# Shaping a minibinder against very short patch repair endonuclease

The starting design is a 63-residue minibinder with three helices, the second and third of which lie against the target, a very short patch repair endonuclease from Hyphomicrobiales. All structures and changes in binding described here come from computation, not from experiment.

Target sequence: MRRTPSRDNAFERSVRSLLFARGLRYRVHFSLPGMPRRTCDVAFPKKKIAIFLDGCFWHCCPVHGSLAKTNSDFWSRKFKRNTDRDHETDVHLYSQGWRVLRFWEHEQPYDIADCIVAEVAARTAADS

Starting design: NNEEEEEALERELRRIKKKLEEGDEEAGYDFVELRYRMTRHAPSEKLFRLLDEVYFAMRRLLQ

Predicted starting complex, target first:
Amino acid sequence: MRRTPSRDNAFERSVRSLLFARGLRYRVHFSLPGMPRRTCDVAFPKKKIAIFLDGCFWHCCPVHGSLAKTNSDFWSRKFKRNTDRDHETDVHLYSQGWRVLRFWEHEQPYDIADCIVAEVAARTAADS
Amino acid sequence: NNEEEEEALERELRRIKKKLEEGDEEAGYDFVELRYRMTRHAPSEKLFRLLDEVYFAMRRLLQ
Repeated sequence: MRRTPSRDNAFERSVRSLLFARGLRYRVHFSLPGMPRRTCDVAFPKKKIAIFLDGCFWHCCPVHGSLAKTNSDFWSRKFKRNTDRDHETDVHLYSQGWRVLRFWEHEQPYDIADCIVAEVAARTAADS
Repeated sequence: NNEEEEEALERELRRIKKKLEEGDEEAGYDFVELRYRMTRHAPSEKLFRLLDEVYFAMRRLLQ
């Protein structure tokens, strides 16, 4: 079962639940500064942190992307399109002083949450 | 430590760039993996510029 009842899947909800348990206050599906048609999955706007929780098929995960490399024009176009979009987004956010963190759907939510908590703490210290 | 990690990431990016410049299209997947790993370490401006260079090497190859 890969679909969720809404746009959120179980993976995203697990990550957000762990962040909530750590006392973090975040925004979801946050419109990016300067790119209002694009969103990140989780944001800490005051700290300028954007989190992307990326599905393996849509973002050319090394595990699934390697399996899909077998001379498929579809996978080549998909790889190029998604890689171009992700790179454009990341460069833009960096130019706006934002920190970007990207995580694959196959990663453990607990490890993802630990990384995010550490980044929030680091940006909080820098702001003081 | 963070300096060792940044140096390791830089080394890997340069390796991937060289592979792409030599025509190795599969290095594009290595670039994608490293991009994700790199975001976890609050990349310096230097490291981010190198990532951008590797991206354009990949773009030229896959056109």

Along binder helix 2, Val32 rests on target Phe79 and Trp104, Tyr36 hydrogen-bonds to target Asp54, and Thr39 and Arg40 hydrogen-bond to the backbone of target Arg102. Binder helix 3 follows a target helix that presents Phe79, Asp84, His87 and Tyr94. Each variant is compared with the parent, meaning the best design up to that point.

## Helix 1 and the face of helix 2

Q: Is p.Leu13Phe, in binder helix 1, harmful or helpful?

A: Helpful, according to the prediction. Neither leucine nor phenylalanine stays in touch with the target, and binder Phe31 and Glu45 lose their packing against target Thr83 and Tyr94, respectively. The contacts do not explain the gain, although the larger ring might help the binder's own helices fit together. This variant becomes the parent.

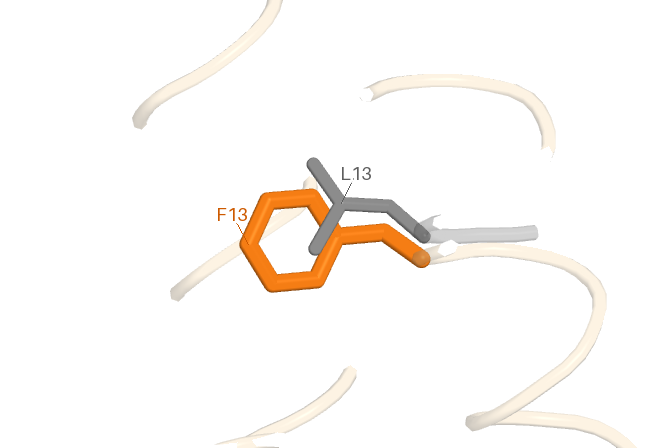
The site of p.Leu13Phe, with the old side chain gray and the new one orange; target residues, blue in close-ups, are too distant to appear. Throughout, dashed lines are the polar contacts of just the one model drawn; the text goes by what most predictions agree on, which may be fewer bonds.

Q: With p.Val32His in helix 2, would you expect a stronger or weaker binder?

A: Neither; predicted binding is comparable. Histidine gives up valine's contacts with target Phe79 and Trp104 and lies against Cys60 and Thr83 instead. Binder Arg35 gains a salt bridge to target Asp90, while binder Leu62 leaves target Phe79. The gains may offset the losses, and the parent keeps valine.

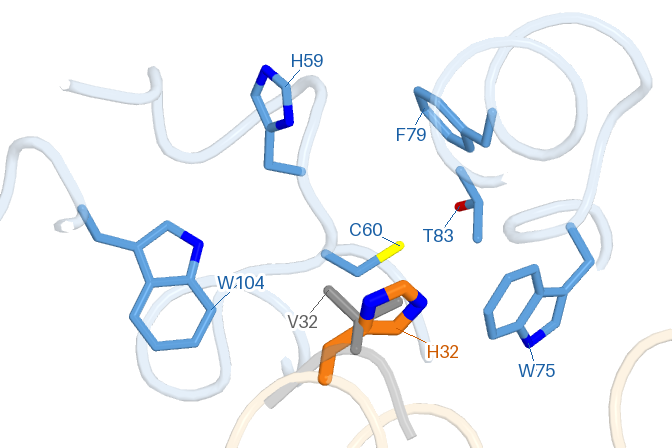
The p.Val32His mutation among target His59, Cys60, Trp75, Phe79, Thr83 and Trp104.

Q: True or false: relative to the parent, p.Phe31Glu in helix 2 would favor binding.

A: False; it is predicted to disfavor binding severely. Phenylalanine only grazes target Thr83, and the variant cannot be placed reliably on the target, so there are no new contacts to interpret. Possibly the ring supports the binder's fold in a spot where a charge is costly. The mutation is dropped.

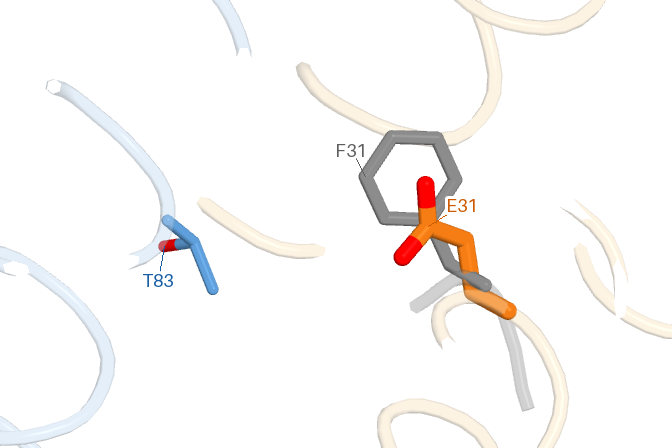
The p.Phe31Glu mutation beside target Thr83.

Q: Is p.Glu33Met, in helix 2, a neutral change as far as binding goes?

A: Yes, neutral in the model. Both side chains lean on Pro62 in a target loop, which suggests that this contact needs a stretch of carbon chain more than a charge. Glutamate stays.

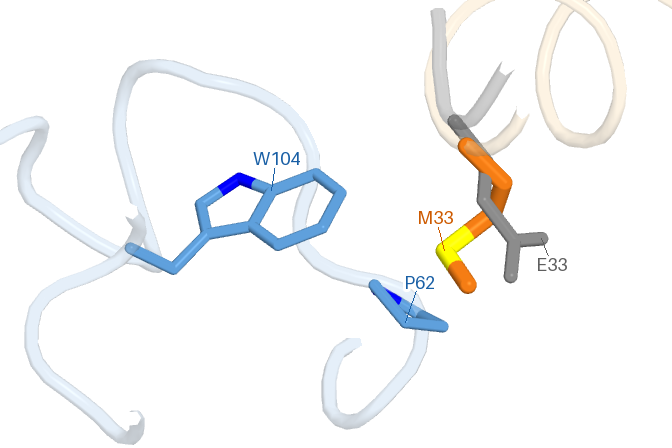
The p.Glu33Met mutation with target Pro62 and Trp104.

Q: Are p.Gly28Ala and p.Tyr36His, together in helix 2, harmful or helpful?

A: Helpful, the prediction says. Alanine's methyl group rests on target Phe79, which glycine hardly reaches, and alanine generally suits a helix better. Histidine retains tyrosine's hydrogen bond to target Asp54 and its packing against Arg102, Phe103 and Trp104, using a smaller ring. Either mutation could account for the gain, and both enter the parent.

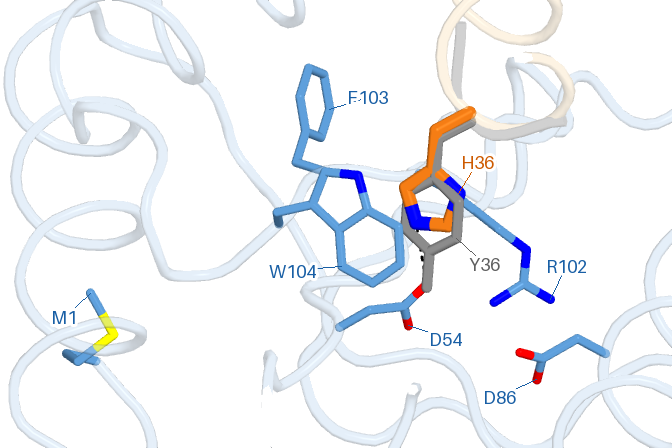
The p.Tyr36His mutation among target Asp54, Asp86, Arg102, Phe103 and Trp104.

## The connecting loop and helix 3

Q: Would p.Pro43Met in the connecting loop, with p.Leu62Ala in helix 3, give a stronger or weaker binder?

A: Weaker, as modelled. Proline brushes target Tyr94 and Arg99, whereas methionine finds no lasting partner. Alanine touches target Lys80 in place of leucine's contact with Phe79. New packing by binder Arg35 on target Asp86, and binder Met58 on target Thr83, does not compensate. A looser loop or a less covered Phe79 could be responsible, and neither mutation is kept.

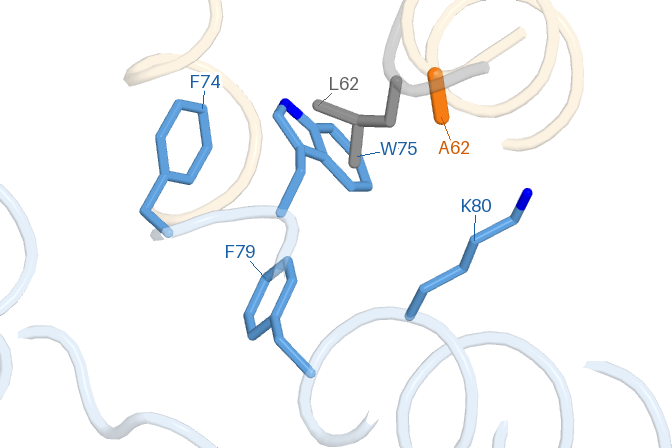
The p.Leu62Ala mutation near target Phe74, Trp75, Phe79 and Lys80.

Q: True or false: p.Leu51Tyr, in helix 3, would favor binding to the target.

A: True, by prediction. Leucine lies against target His87; tyrosine preserves that contact and extends to target Asp90, packing against it and forming a hydrogen bond. A longer side chain with a hydroxyl tip plausibly suits this polar patch. Binder Tyr29 also gains contact with target Leu67, and binder Phe56 packs against target His87 as binder Asp52 ceases to. This variant becomes the parent.

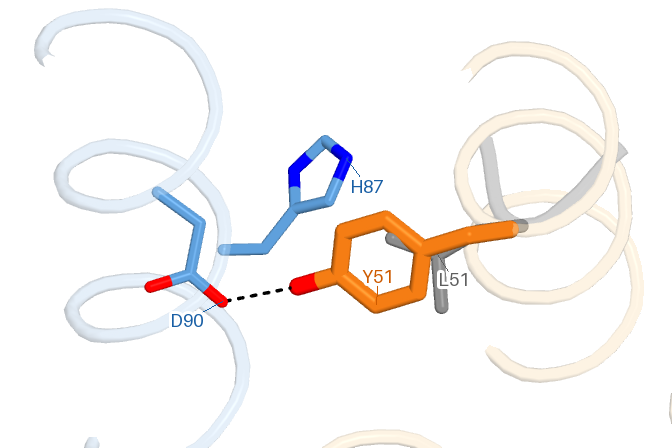
The p.Leu51Tyr mutation with target His87 and Asp90.

## Helix 2 against the target's strands

Q: Is p.Val32Ser, in helix 2, neutral for binding?

A: No, it is predicted to be detrimental. Serine still touches target Trp104 but loses Phe79. Binder Tyr29 also loses contacts with target Leu67 and Ala68, and binder Arg59 stops packing against target Asp84. Since histidine is tolerated here, the likely trouble is that small serine finds no substitute contacts, rather than polarity alone. Valine stays.

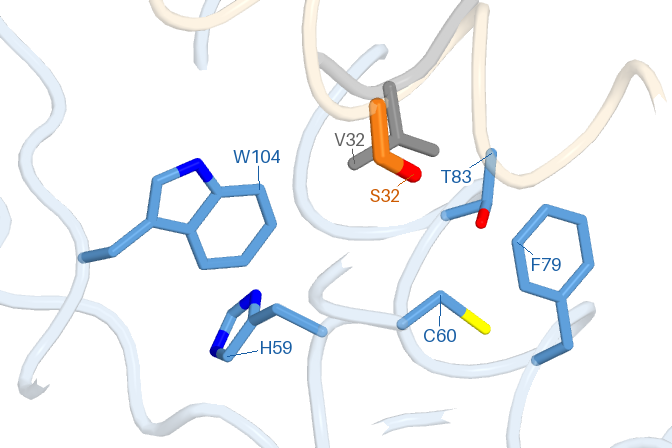
The p.Val32Ser mutation among target His59, Cys60, Phe79, Thr83 and Trp104.

Q: Does p.Thr39Asp, in helix 2, harm or help?

A: It does great harm to predicted binding. Threonine lies along target Val100, Leu101 and Arg102, with hydrogen bonds from its own backbone to target Arg99 and to the backbone of Arg102. Aspartate retains the packing and forms a salt bridge with Arg102, but loses both hydrogen bonds and brings its negative charge near target Asp90. Binder Tyr29 and Glu45 lose hydrogen bonds too. Repulsion and lost bonding probably outweigh the salt bridge, and the parent keeps threonine.

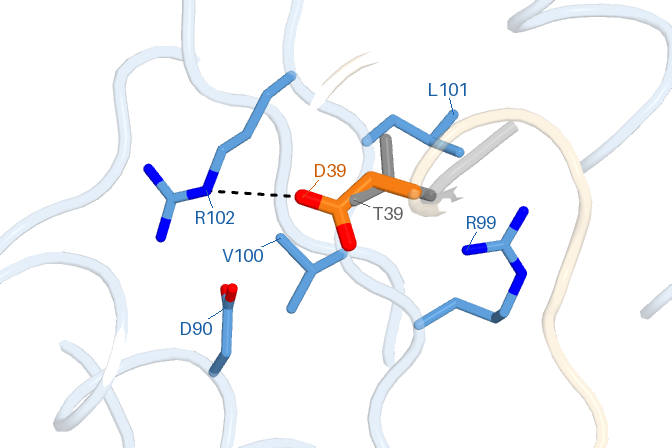
The p.Thr39Asp mutation beside target Asp90, Arg99, Val100, Leu101 and Arg102.

## Around target Tyr94 and Phe79

Q: If p.Glu45Asp were made in helix 3, would the binder be stronger or weaker?

A: Neither; the computed result is much as before. Aspartate keeps the backbone hydrogen bond to target Tyr94 and also bonds to it through its side chain. Contacts slip elsewhere, between binder Tyr29 and target Leu67 and Ala68, and between binder Arg59 and target Asp84, perhaps cancelling any benefit. The parent is unchanged.

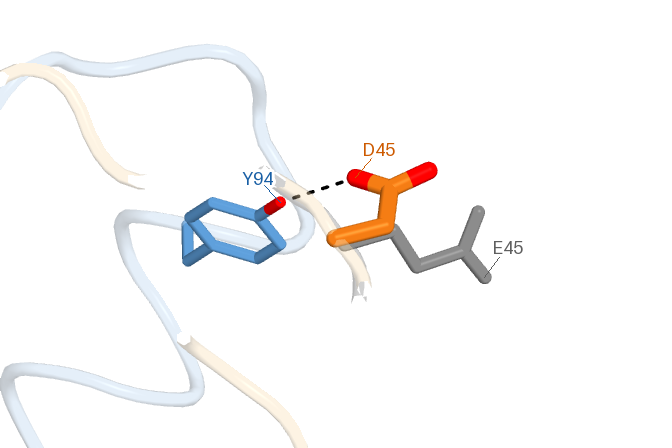
The p.Glu45Asp mutation next to target Tyr94.

Q: True or false: p.Glu26Ala with p.Tyr29Met, both in helix 2, would favor binding.

A: False; predicted binding is essentially unaffected. Binder position 26 only skims the target around Lys69 either way. Tyrosine spreads across target Cys60, Pro62, Gly65, Leu67 and Ala68 and hydrogen-bonds to the backbone from Ser66 to Ala68, whereas methionine lies against Cys60 and Phe79. Hydrophobic packing may stand in for that polar network, though the paired mutations cannot be separated. Neither is carried forward.

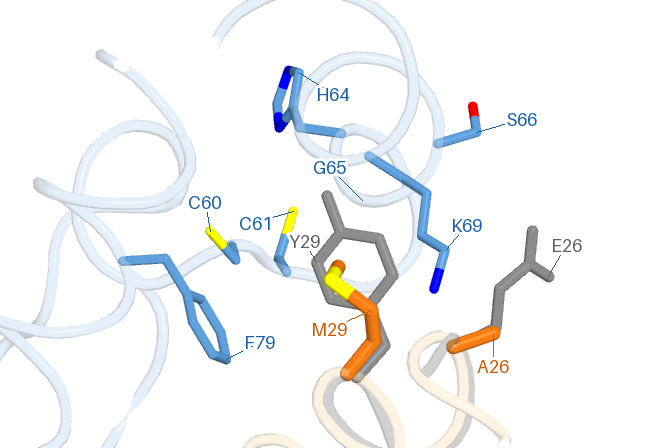
The p.Tyr29Met and p.Glu26Ala mutations near target Cys60, Gly65, Ser66, Lys69 and Phe79.

Q: Is p.Glu33Arg in helix 2, combined with p.Phe48Tyr in helix 3, a neutral change?

A: Yes, as computed. Arginine rests on target Pro62 as glutamate does, again suggesting that charge matters little there. Tyrosine retains phenylalanine's contacts with target Asp90 and Tyr94 but loses Val91, and binder Ala42 leaves target Arg99, with no evident net cost. The parent stands.

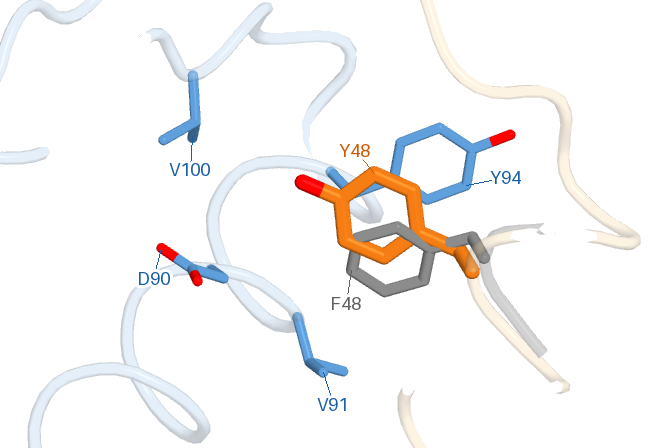
The p.Phe48Tyr mutation among target Asp90, Val91, Tyr94 and Val100.

Q: Is p.Val32Trp in helix 2, with p.Arg59Lys in helix 3, harmful or helpful?

A: Harmful, in the model. Tryptophan keeps target Trp104 and adds Cys60 and Thr83, but both it and binder Ala28 lose target Phe79. Lysine preserves arginine's salt bridge to target Asp84 without the packing, and sits near the like charge of target Lys80. Binder Tyr55 also stops packing against Asp84. Crowding by the large ring, repulsion at the lysine, or both may be the cause. The pair is dropped.

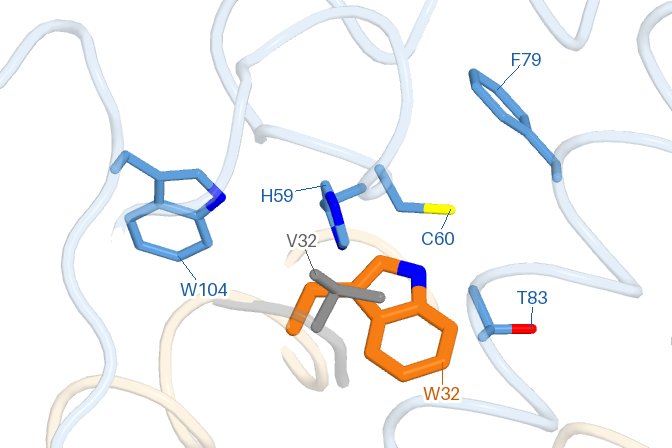
The p.Val32Trp mutation among target His59, Cys60, Phe79, Thr83 and Trp104.

Q: Would p.Glu25Met in helix 2, with p.Phe48Trp in helix 3, make a stronger or weaker binder?

A: Neither; expected binding is comparable. Binder position 25 has no persistent target contact before or after. Tryptophan, like tyrosine, holds target Asp90 and Tyr94 while losing Val91, so this site seems to accept various aromatic rings without rewarding extra size. Neither mutation is kept.

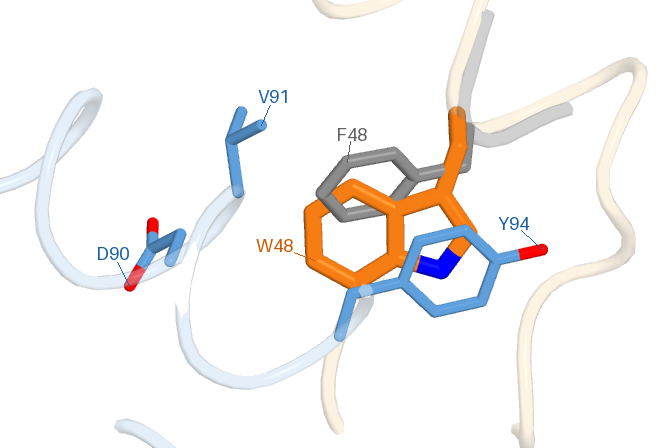
The p.Phe48Trp mutation with target Asp90, Val91 and Tyr94.

## The face of helix 3 and the free N-terminus

Q: True or false: p.Tyr51Phe with p.Phe56Tyr, both in helix 3, would favor binding.

A: False; modelled binding stays about level. Binder Phe51 still lies against target His87 but loses the packing and hydrogen bond with Asp90. Binder Tyr56 leaves His87, and binder Asp52 resumes packing there. The earlier gain at position 51 may therefore owe more to the ring than to its hydroxyl, although the accompanying mutation clouds the comparison. The parent stands.

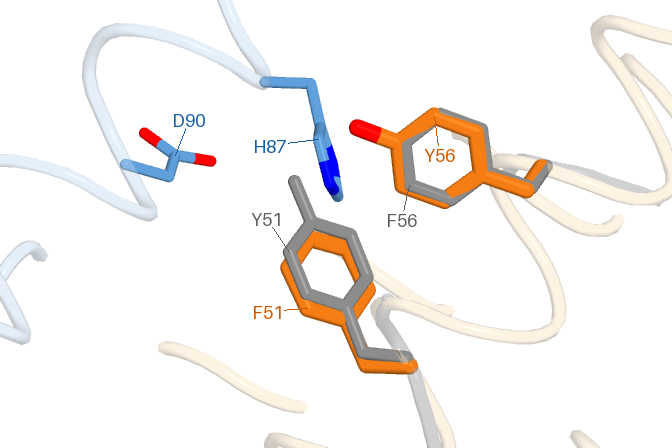
The p.Tyr51Phe and p.Phe56Tyr mutations with target His87 and Asp90.

Q: Is p.Asn1Ser, at the binder's N-terminus, neutral for binding?

A: Yes, it is predicted to be neutral. Neither residue settles on the target. Binder Tyr29 trades contacts with target Leu67 and Ala68 for Trp75, and binder Gln63 loses its backbone hydrogen bond to target Lys80, but these shifts have no obvious link to the mutation. Asparagine stays.

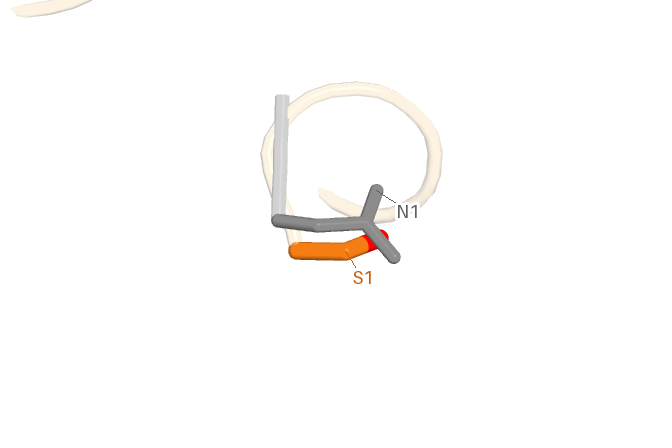
The p.Asn1Ser mutation, with no target residue near enough to draw.

Q: Is p.Met58Glu, in helix 3, harmful or helpful?

A: Harmful, by prediction. Glutamate still touches target Phe79 and adds a hydrogen bond to Thr83, but a carboxylate is probably a poorer neighbor for that ring than nonpolar methionine. Binder Arg59 also loses its packing against target Asp84 and approaches the positive charge of Lys80, while binder Phe56 leaves target His87. Methionine stays.

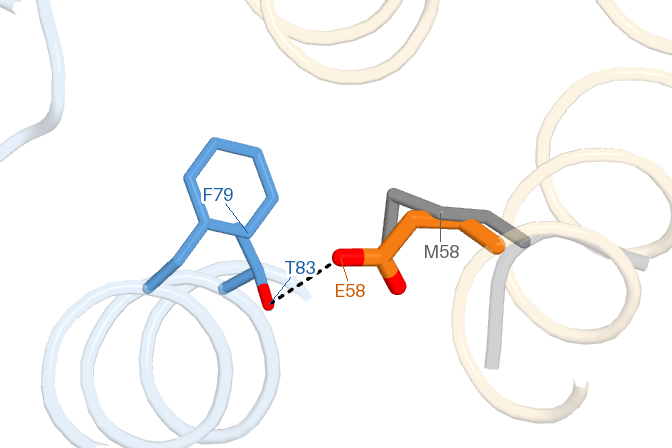
The p.Met58Glu mutation beside target Phe79 and Thr83.

## The interface as a whole

The best design carries p.Leu13Phe, p.Gly28Ala, p.Tyr36His and p.Leu51Tyr, and is predicted to bind far better than the starting design.

Final design: NNEEEEEALEREFRRIKKKLEEGDEEAAYDFVELRHRMTRHAPSEKLFRLYDEVYFAMRRLLQ

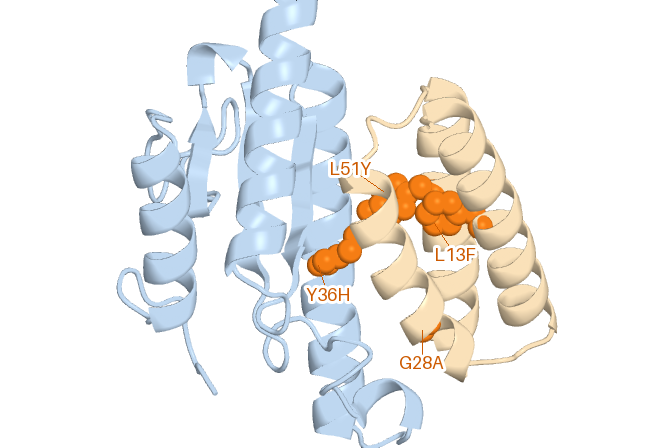
The whole final complex, with the target pale blue, the binder pale orange and side chains that differ from the start as orange spheres.

The predictions favor nonpolar cover for target Phe79, supplied by binder Ala28, Val32, Met58 and Leu62. Position 32 appears to want moderate size, with valine and histidine performing alike. Against the target's strands, the favored design has an uncharged, hydrogen-bonding threonine at 39 and a ring at 36 that bonds to target Asp54. Along helix 3, it has aromatic rings at 48 and 51, facing target Tyr94 and His87. Binder Arg35, Arg40 and Tyr55 add polar contacts with target acids, though no variant tests them.

Phenylalanine is favored at binder positions 13 and 31 despite little or no target contact, while positions 1, 25, 26, 29, 33, 45 and 56 tolerate the replacements tried. The predictions argue most strongly against acidic side chains at 31 and 39, and also against glutamate at 58 and serine at 32. Tryptophan at 32 and alanine at 62 are suspect, though each is seen only in a pair. A new salt bridge or hydrogen bond is not enough to improve predicted binding if it puts a charge beside a like charge or a hydrophobic patch.